Student: This site on a CheW-like domain-containing protein from Streptococcus mixes greasy side chains, exposed backbone and charges of both signs. How can a nanobody cover it without stranding polar groups away from water?

The target: MALNIVVDIPATIGSIFKFKEFRNKKKFNSDEIVGTSIVVFDSLGNEHIVVIDKLAEKLSVLNTLKVFDDVEFQDLQGKVYGTSREDSTSVQLRLALTADNIRKVD

The starting nanobody, numbered sequentially: QVQLQESGGGLVQAGGSLRLSCKASGITLSNYVITWYRQAPGKERELVALIFLGDTTKTVDSVKGRFTISRDNVQNTVYLEMNNLKPEDTAVYYCNARKAYSPEDYWGQGTQVTVSS

Folding the sequences together gives this model.
């Protein structure tokens, strides 16, 4: 039986985040820039990386953001998947976050 | 009605210390990310320190090692302990409370801190 996991992202990590920084996202094993990774803190102070498939120059708000500004994401989604090592009996759950856009709150 | 009230500001000589308080009514501060901001005349408001729901704290580099943010959930109060104060710390200090699930926030009226050289 396959189990489909639906993640309620606002209930899991909230919907308002503190901005930390952004980085270019490179295509695997390449210098090609394919998007932007946004590093944020949730309300408990845990870090998350949110990937947006747009170049940083297309995300104009990034020019105005300061560290710890409040931000929201458009269409924030999360995918849970497990990873395990070949010699391990445990599975580690990870949360992959994506969004369509980012904006500054107030 | 929600109210945040800052207190503990005043005039102090350089090298001195102050402890600011942000006391809340109408909300429980432990459910909010609490941030201290400051604004000097003619300057943009800037973040100084914040405390997350799980008591993780962050401070900006210009005050790191000198300022400490903490929370007393029994008193429903957040503190900013300021040591080794410098003239550039002169500003009105505000506390802000924001919930994880809402863009709504609350502000206090501010308390003046003046550091003389």
């Amino acid at each position: 039986m396959a189990l489909n996991i639906v993640v309620d992202i606002p209930a899991t990590i909230g919907s308002i985040f503190k901005f930390k920084e952004f980085r270019n996202k490179k295509k695997f094993n390449s210098d090609e820039i394919v998007g932007t990774s946004i590093v944020v803190f949730d309300s408990l102070g845990n870090e998350h990386i949110v990937v947006i498939d747009k170049l940083a120059e297309k995300l104009s708000v990034l020019n105005t953001l300061k560290v710890f500004d409040d931000v929201e994401f458009q269409d924030l989604q999360g995918k849970v998947y497990g990873t395990s090592r070949e010699d391990s009996t445990s599975v580690q759950l990870r949360l992959a976050l994506t969004a369509d856009n980012i904006r500054k709150v107030d | 009605q929600v109210q945040l009230q800052e207190s503990g500001g005043g005039l102090v000589q350089a090298g001195g210390s102050l402890r600011l308080s942000c006391k809340a009514s109408g909300i429980t501060l432990s459910n909010y990310v609490i941030t201290w901001y400051r604004q000097a005349p003619g300057k943009e408001r800037e973040l100084v320190a914040l405390i997350f729901l799980g008591d993780t704290t962050k401070t900006v580099d210009s005050v790191k090692g000198r300022f400490t943010i903490s929370r007393d959930n029994v008193q429903n109060t957040v503190y900013l302990e300021m040591n080794n104060l410098k003239p550039e710390d002169t500003a009105v200090y505000y506390c802000n409370a924001r919930k994880a699930y809402s863009p709504e926030d609350y502000w206090g009226q501010g308390t003046q801190v003046t550091v003389s050289s």

Tutor: Take the edits step by step, each against the best design so far. All structures and binding outcomes here are computed, and none has experimental support.

Student: Start with V to M at position 33 in CDR1 and G to S at position 54 in CDR2. V33 touches the target's S43, and G54 grazes its L44. Is affinity gained or lost?

Tutor: Predicted affinity rises, and both edits carry forward. M33 also reaches the target's I16 and K18, while S54 rests against L44 and hydrogen-bonds to its backbone. Either could account for the gain.

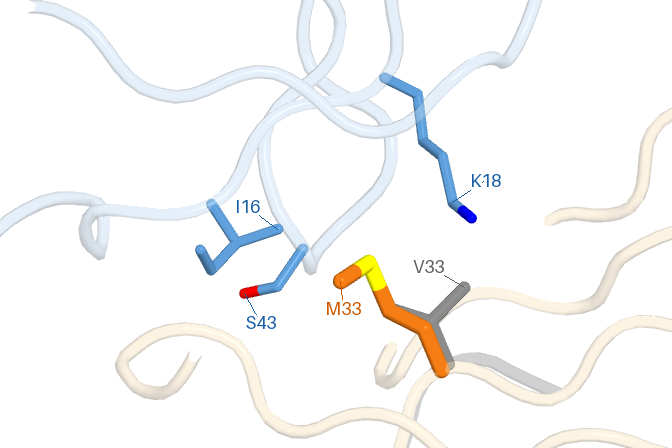
V to M at position 33 near target I16, K18 and S43, with the old side chain gray, the new orange and target residues blue. Each close-up shows one of several predicted models, with close polar atoms joined by dashes; the text follows the consensus of the predictions, so the two can differ.

Student: What do L to M at position 50 and S to Y at position 54 do to the complex? L50, in CDR2, lies against the target's K18 and F68, and S54 bonds to its L44 backbone.

Tutor: They weaken it greatly in the prediction. M50 keeps both partners, but Y54 loses the hydrogen bond and neighboring contacts shift. The bulky ring may be responsible, though neither edit is isolated.

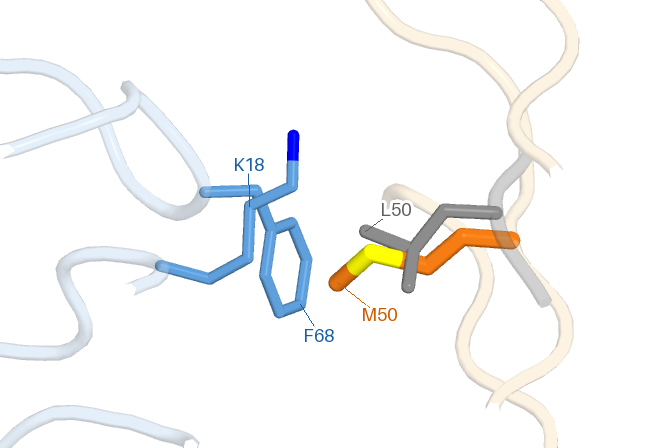
L to M at position 50, with target K18 and F68.

Student: Is binding gained or reduced with F to Y at position 52 and R to N at position 98? F52, in CDR2, covers the target's K18 and F41 through G45. R98, in CDR3, forms salt bridges with its D70 and D106.

Tutor: Predicted binding is sharply reduced, and no reliable arrangement emerges. A buried hydroxyl or the lost charge could each be costly.

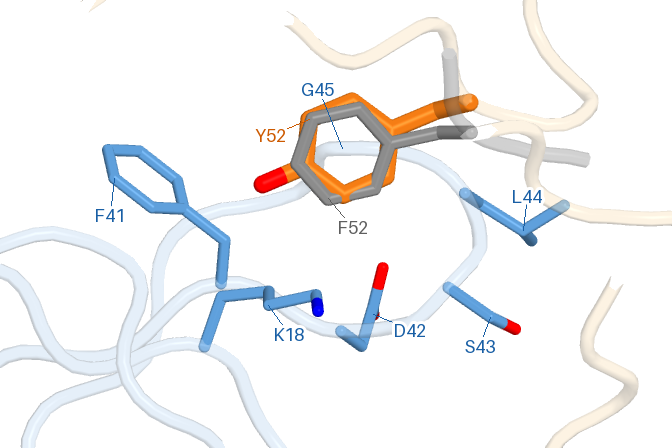
F to Y at position 52, with target K18 and F41 through G45.

Student: Is L to N at position 53 worth synthesizing for tighter binding? This CDR2 leucine touches the target's S43, and their backbones hydrogen-bond.

Tutor: No, it is expected to bind worse. N53 keeps both interactions, so the contacts don't explain the decline.

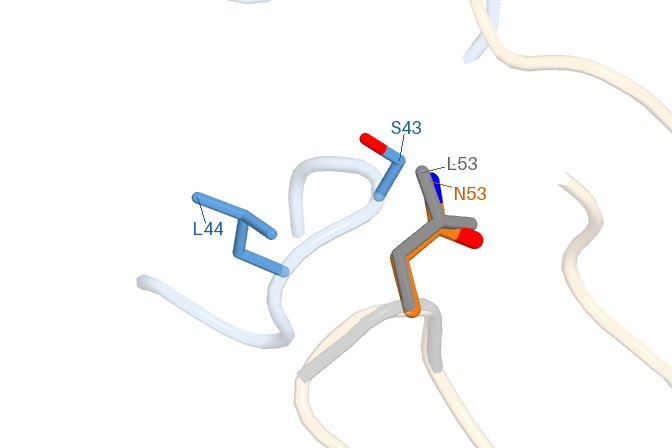
L to N at position 53, with target S43 and L44.

Student: Could T to R at position 35 cost some grip? This CDR1 threonine only brushes the target's K18.

Tutor: Yes, the modelled grip loosens. R35 pairs with the target's D70 but brings a positive charge close to K18, which also loses contact with the binder's L50. Repulsion and crowding probably outweigh the salt bridge.

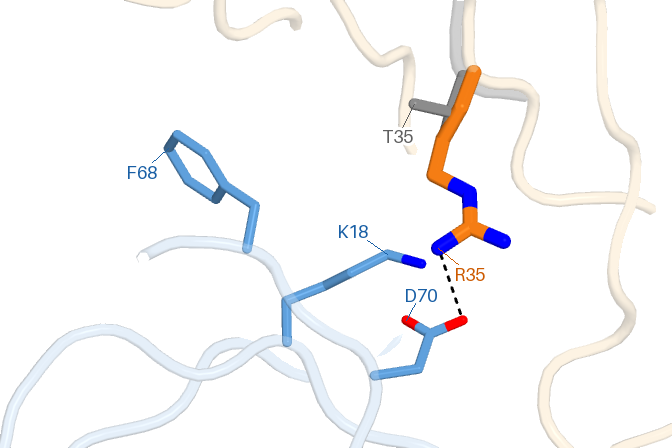
T to R at position 35, with target K18, F68 and D70.

Student: Take T to W at position 35, S to R at position 54 and P to F at position 103. T35 skims the target's K18, S54 bonds to its L44, and P103, in CDR3, meets its I16. Does affinity rise or fall?

Tutor: Computed affinity falls steeply, leaving the placement uncertain. All the replacements are larger, so crowding is plausible, but none can be singled out.

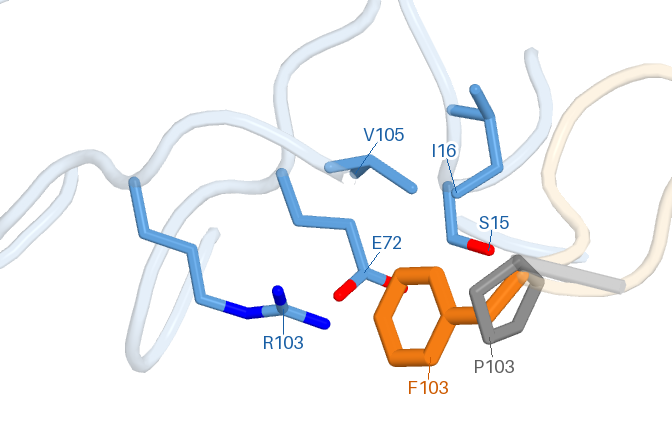
P to F at position 103, overlaid on the earlier pose, near target S15, I16 and E72.

Student: What does R to S at position 98 do to the complex's strength? The arginine pairs with the target's D70 and D106.

Tutor: The prediction is a weaker complex. S98 makes no lasting contact, and the binder's framework E44 loses its salt bridge to the target's K66. Serine is probably too short to reach across.

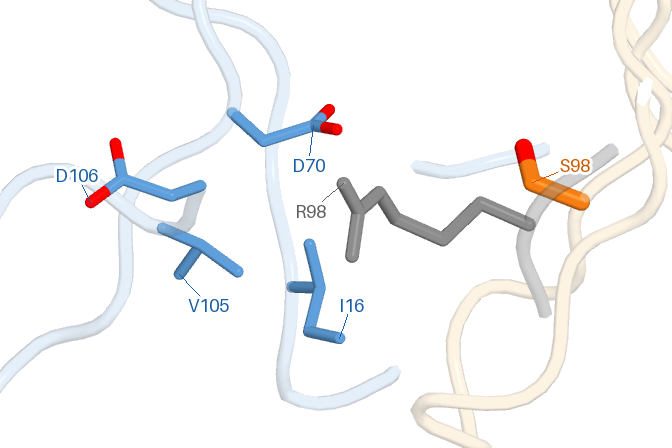
R to S at position 98, with target I16, D70, V105 and D106.

Student: And F to N at position 52 with S to Y at position 102? F52 covers the target's K18 and F41 through G45, while S102, in CDR3, barely reaches its S15 and I16.

Tutor: Predicted binding is greatly reduced, with no dependable pose. Losing the broad ring is a likely cause, although Y102 may contribute.

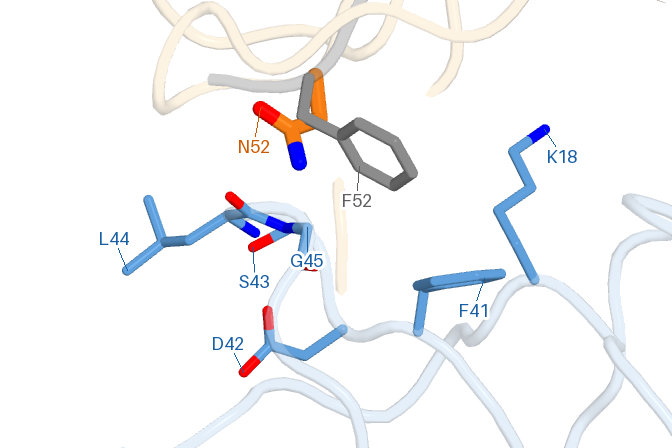
F to N at position 52, overlaid on the earlier pose, with target K18 and F41 through G45.

Student: Would L to D at position 50 be worth making? The leucine sits against the target's K18 and F68.

Tutor: No, it is predicted to bind far worse. D50 forms a salt bridge with K18 but gives up F68, and the binder's M33 loses K18. That ion pair probably cannot repay the lost greasy contact and the cost of stripping water from a carboxylate.

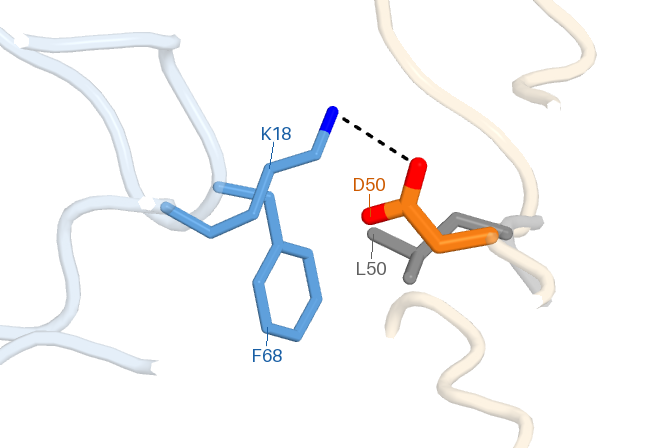
L to D at position 50, with target K18 and F68.

Student: Could K to E at position 99 cost any grip? This CDR3 lysine hardly touches the target's I16.

Tutor: No, the predicted grip stays about the same, and K99 is retained. E99 is equally peripheral, which probably explains why reversing the charge matters so little.

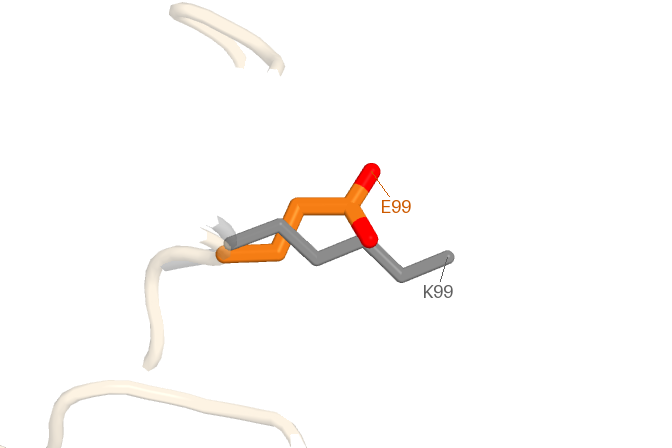
K to E at position 99, with no target residue close enough to draw.

Student: Does F to Q at position 52 alone gain or lose affinity? The ring lies across the target's K18 and F41 through G45.

Tutor: It loses a great deal of predicted affinity, and no convincing complex forms. This isolates position 52: a flexible polar amide apparently cannot replace the flat, nonpolar ring.

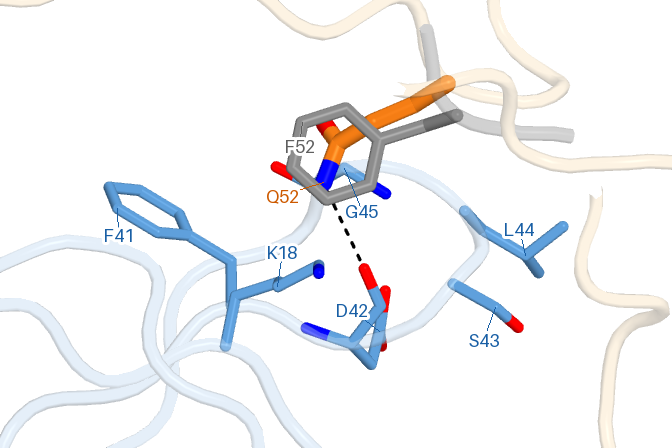
F to Q at position 52, with target K18 and F41 through G45.

Student: Consider L to R at position 53, A to G at position 100 and Y to F at position 101. L53 meets the target's S43. In CDR3, A100 makes backbone bonds with the target's S15 and I16, which Y101 only grazes. What happens to the complex?

Tutor: It strengthens in the prediction, and all three edits carry forward. R53 adds a hydrogen bond to the target's S43 and touches L44. G100 keeps the backbone bonds, and F101 settles against the target's P10, A11, I13 and G14. Shedding the hydroxyl may suit that mostly nonpolar patch, but the credit cannot be divided.

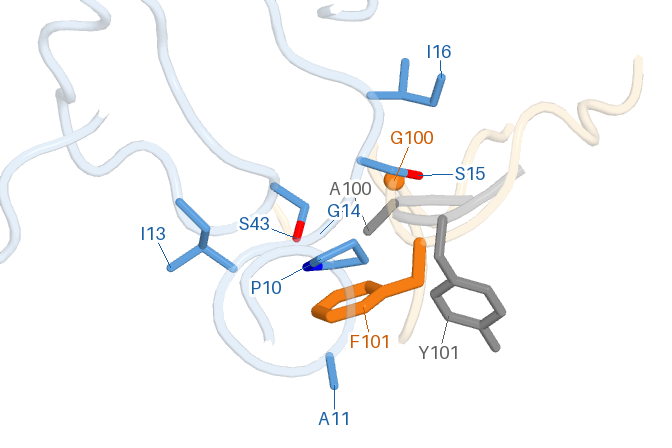
Y to F at position 101 and A to G at position 100, with target P10, A11, I13 through I16 and S43.

Student: Is binding gained or reduced with R to Y at position 98 and F to M at position 101? R98 contacts the target's I16 and D70, and F101 covers that patch.

Tutor: Reduced, as modelled. Y98 bonds to the target's I16 backbone but leaves D70, and M101 retains only A11. The binder's G100 also loses its bond to I16. Thinner coverage probably hurts.

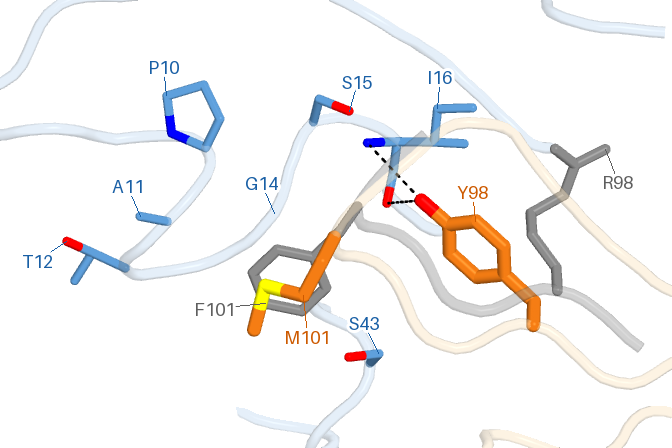
F to M at position 101 and R to Y at position 98, with target P10 through T12 and G14 through I16.

Student: Would you synthesize R to F at position 53, R to H at position 98 and P to Y at position 103 together? R53 bonds to the target's S43, R98 pairs with its D70, and P103 brushes its I16.

Tutor: No, expected binding is far worse, with no trustworthy pose. Trading both arginines' polar contacts for rings may matter, but so may Y103.

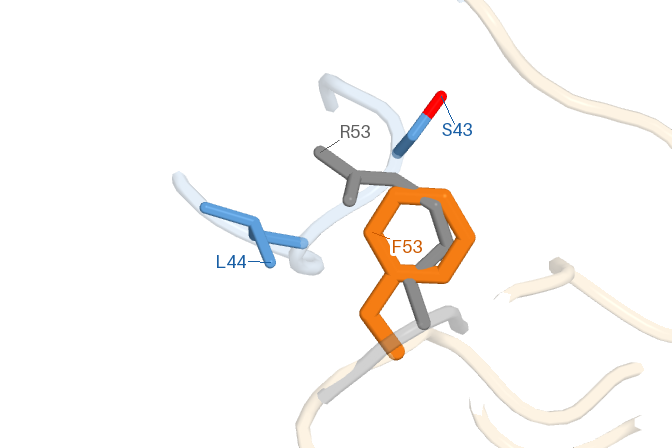
R to F at position 53, with target S43 and L44.

Student: Could L to P at position 50 with R to T at position 53 cost grip? L50 touches the target's K18 and F68, and R53 its S43 and L44.

Tutor: Yes, the predicted grip slackens. P50 keeps only F68, and T53 still bonds to S43 but leaves L44. Both shorter side chains cover less, and proline may also strain the strand.

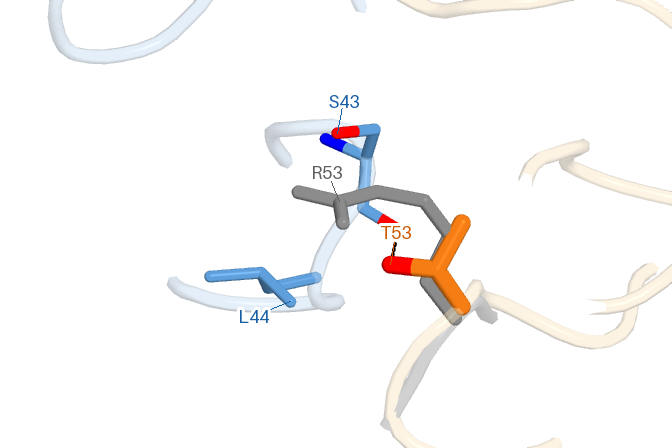
R to T at position 53, with target S43 and L44.

Student: Does Y to A at position 32 gain or lose affinity? This CDR1 tyrosine has no steady partner on the target.

Tutor: It gains predicted affinity and carries forward. A32 has no steady partner either, so the effect seems indirect, perhaps letting the loops resettle. The binder's Y37 now hydrogen-bonds to the target's K18, G100 bonds to its S43 instead of S15, and F101 reaches its T12.

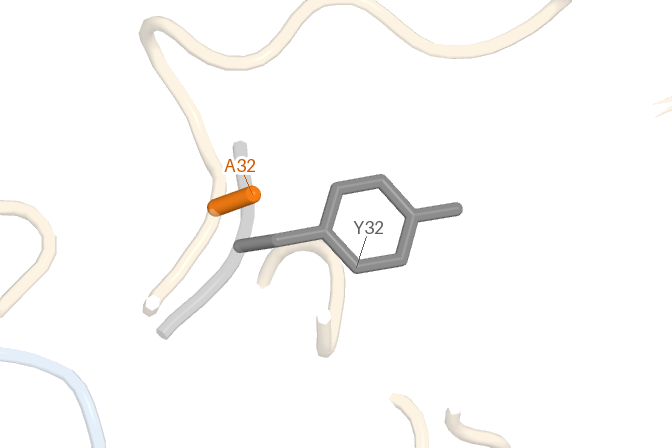
Y to A at position 32, with no target residue close enough to draw.

Student: What do R to F at position 98 and F to Y at position 101 do? R98 touches the target's I16 and pairs with its D70. F101 meets its T12 through G14, D42 and L44.

Tutor: Nothing notable to predicted strength, so the best design so far stands. F98 lies against I16 and D70, while Y101 covers the target's A11 through G14 and bonds to the T12 backbone. These contacts may offset the lost salt bridge.

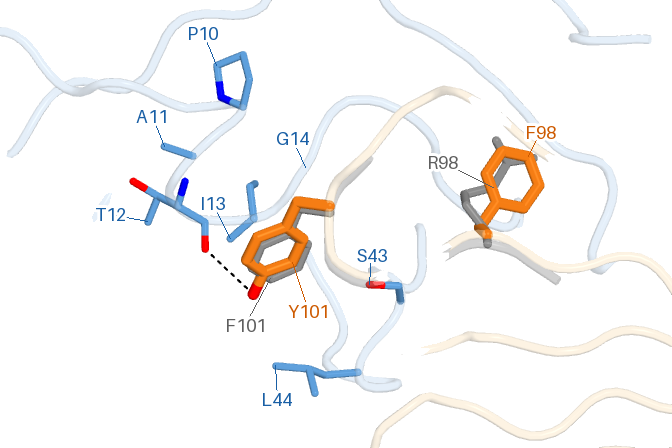
F to Y at position 101 and R to F at position 98, with target P10 through G14, S43 and L44.

Student: Is binding gained or reduced with R to Y at position 53? The arginine touches the target's S43 and L44, bonding to S43 through both backbone and side chain.

Tutor: Reduced, by the prediction. Y53 keeps the packing and backbone bond but loses the other hydrogen bond, and the binder's R98 ends up near the target's like-charged K18. Both could contribute.

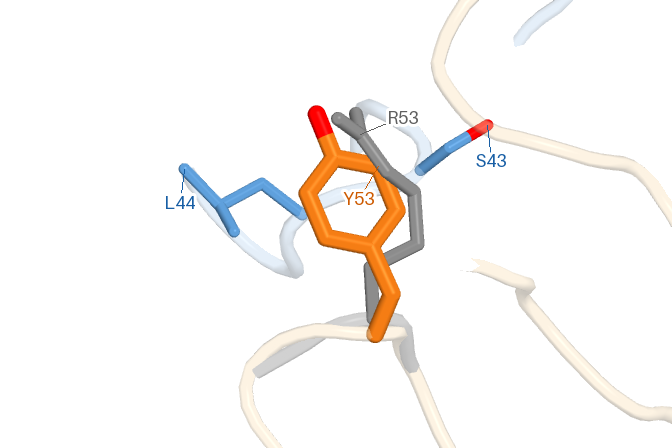
R to Y at position 53, with target S43 and L44.

Student: Is it worth making F to R at position 52, R to P at position 53 and S to G at position 54? F52 covers the target's F41 and S43 through G45, R53 bonds to its S43, and S54 to its L44.

Tutor: No, computed binding is far worse and the pose unresolved. The ring and serine hydroxyl disappear, and proline cannot donate a backbone hydrogen bond. Any of these could be responsible.

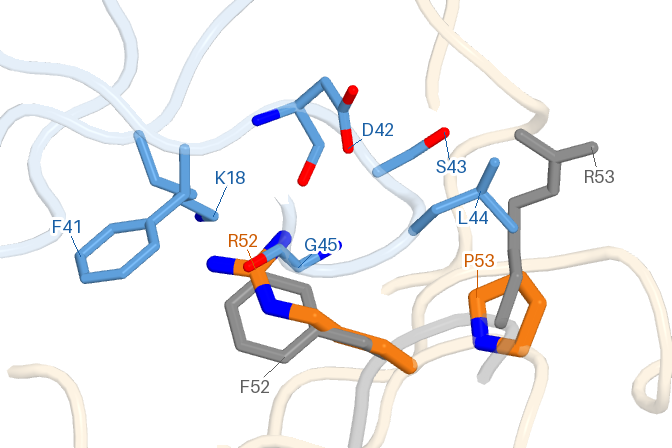
F to R at position 52 and R to P at position 53, overlaid on the earlier pose, with target K18 and F41 through G45.

Student: Which design is best overall?

Tutor: The one carrying A32, M33, R53, S54, G100 and F101. It is predicted to bind far better than the start, with a confidently modelled interface.

Its sequence: QVQLQESGGGLVQAGGSLRLSCKASGITLSNAMITWYRQAPGKERELVALIFRSDTTKTVDSVKGRFTISRDNVQNTVYLEMNNLKPEDTAVYYCNARKGFSPEDYWGQGTQVTVSS

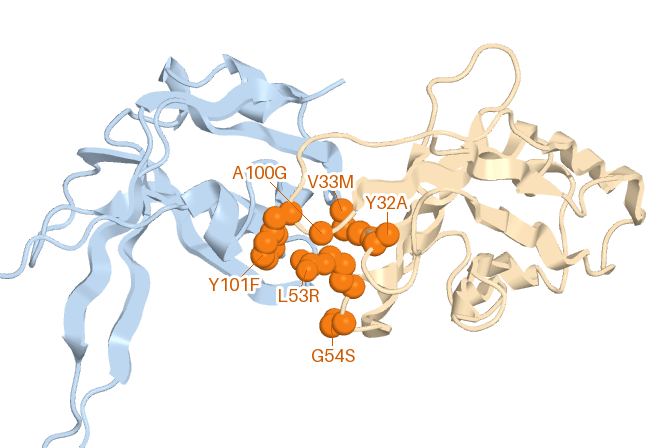
The whole final complex, target pale blue and binder pale orange, with changed side chains as orange spheres.

Student: So what does this target want from a binder?

Tutor: The predictions favor phenylalanine at binder position 52, over the target's F41 to G45 turn, with R53 and S54 hydrogen-bonding alongside. They favor leucine at 50 against the target's K18 and F68, with M33 nearby. In CDR3, they favor an aromatic ring at 101 over the target's T12 to G14, and a side chain at 98 that reaches its I16 and D70: arginine, or phenylalanine when accompanied by Y101. Alanine is preferred to tyrosine at 32, while 99 tolerates either charge.

Avoid polar replacements at 52, serine at 98, and probably bulk at 54. Avoid aspartate at 50 and arginine at 35 too, since each gains a salt bridge yet lowers predicted affinity.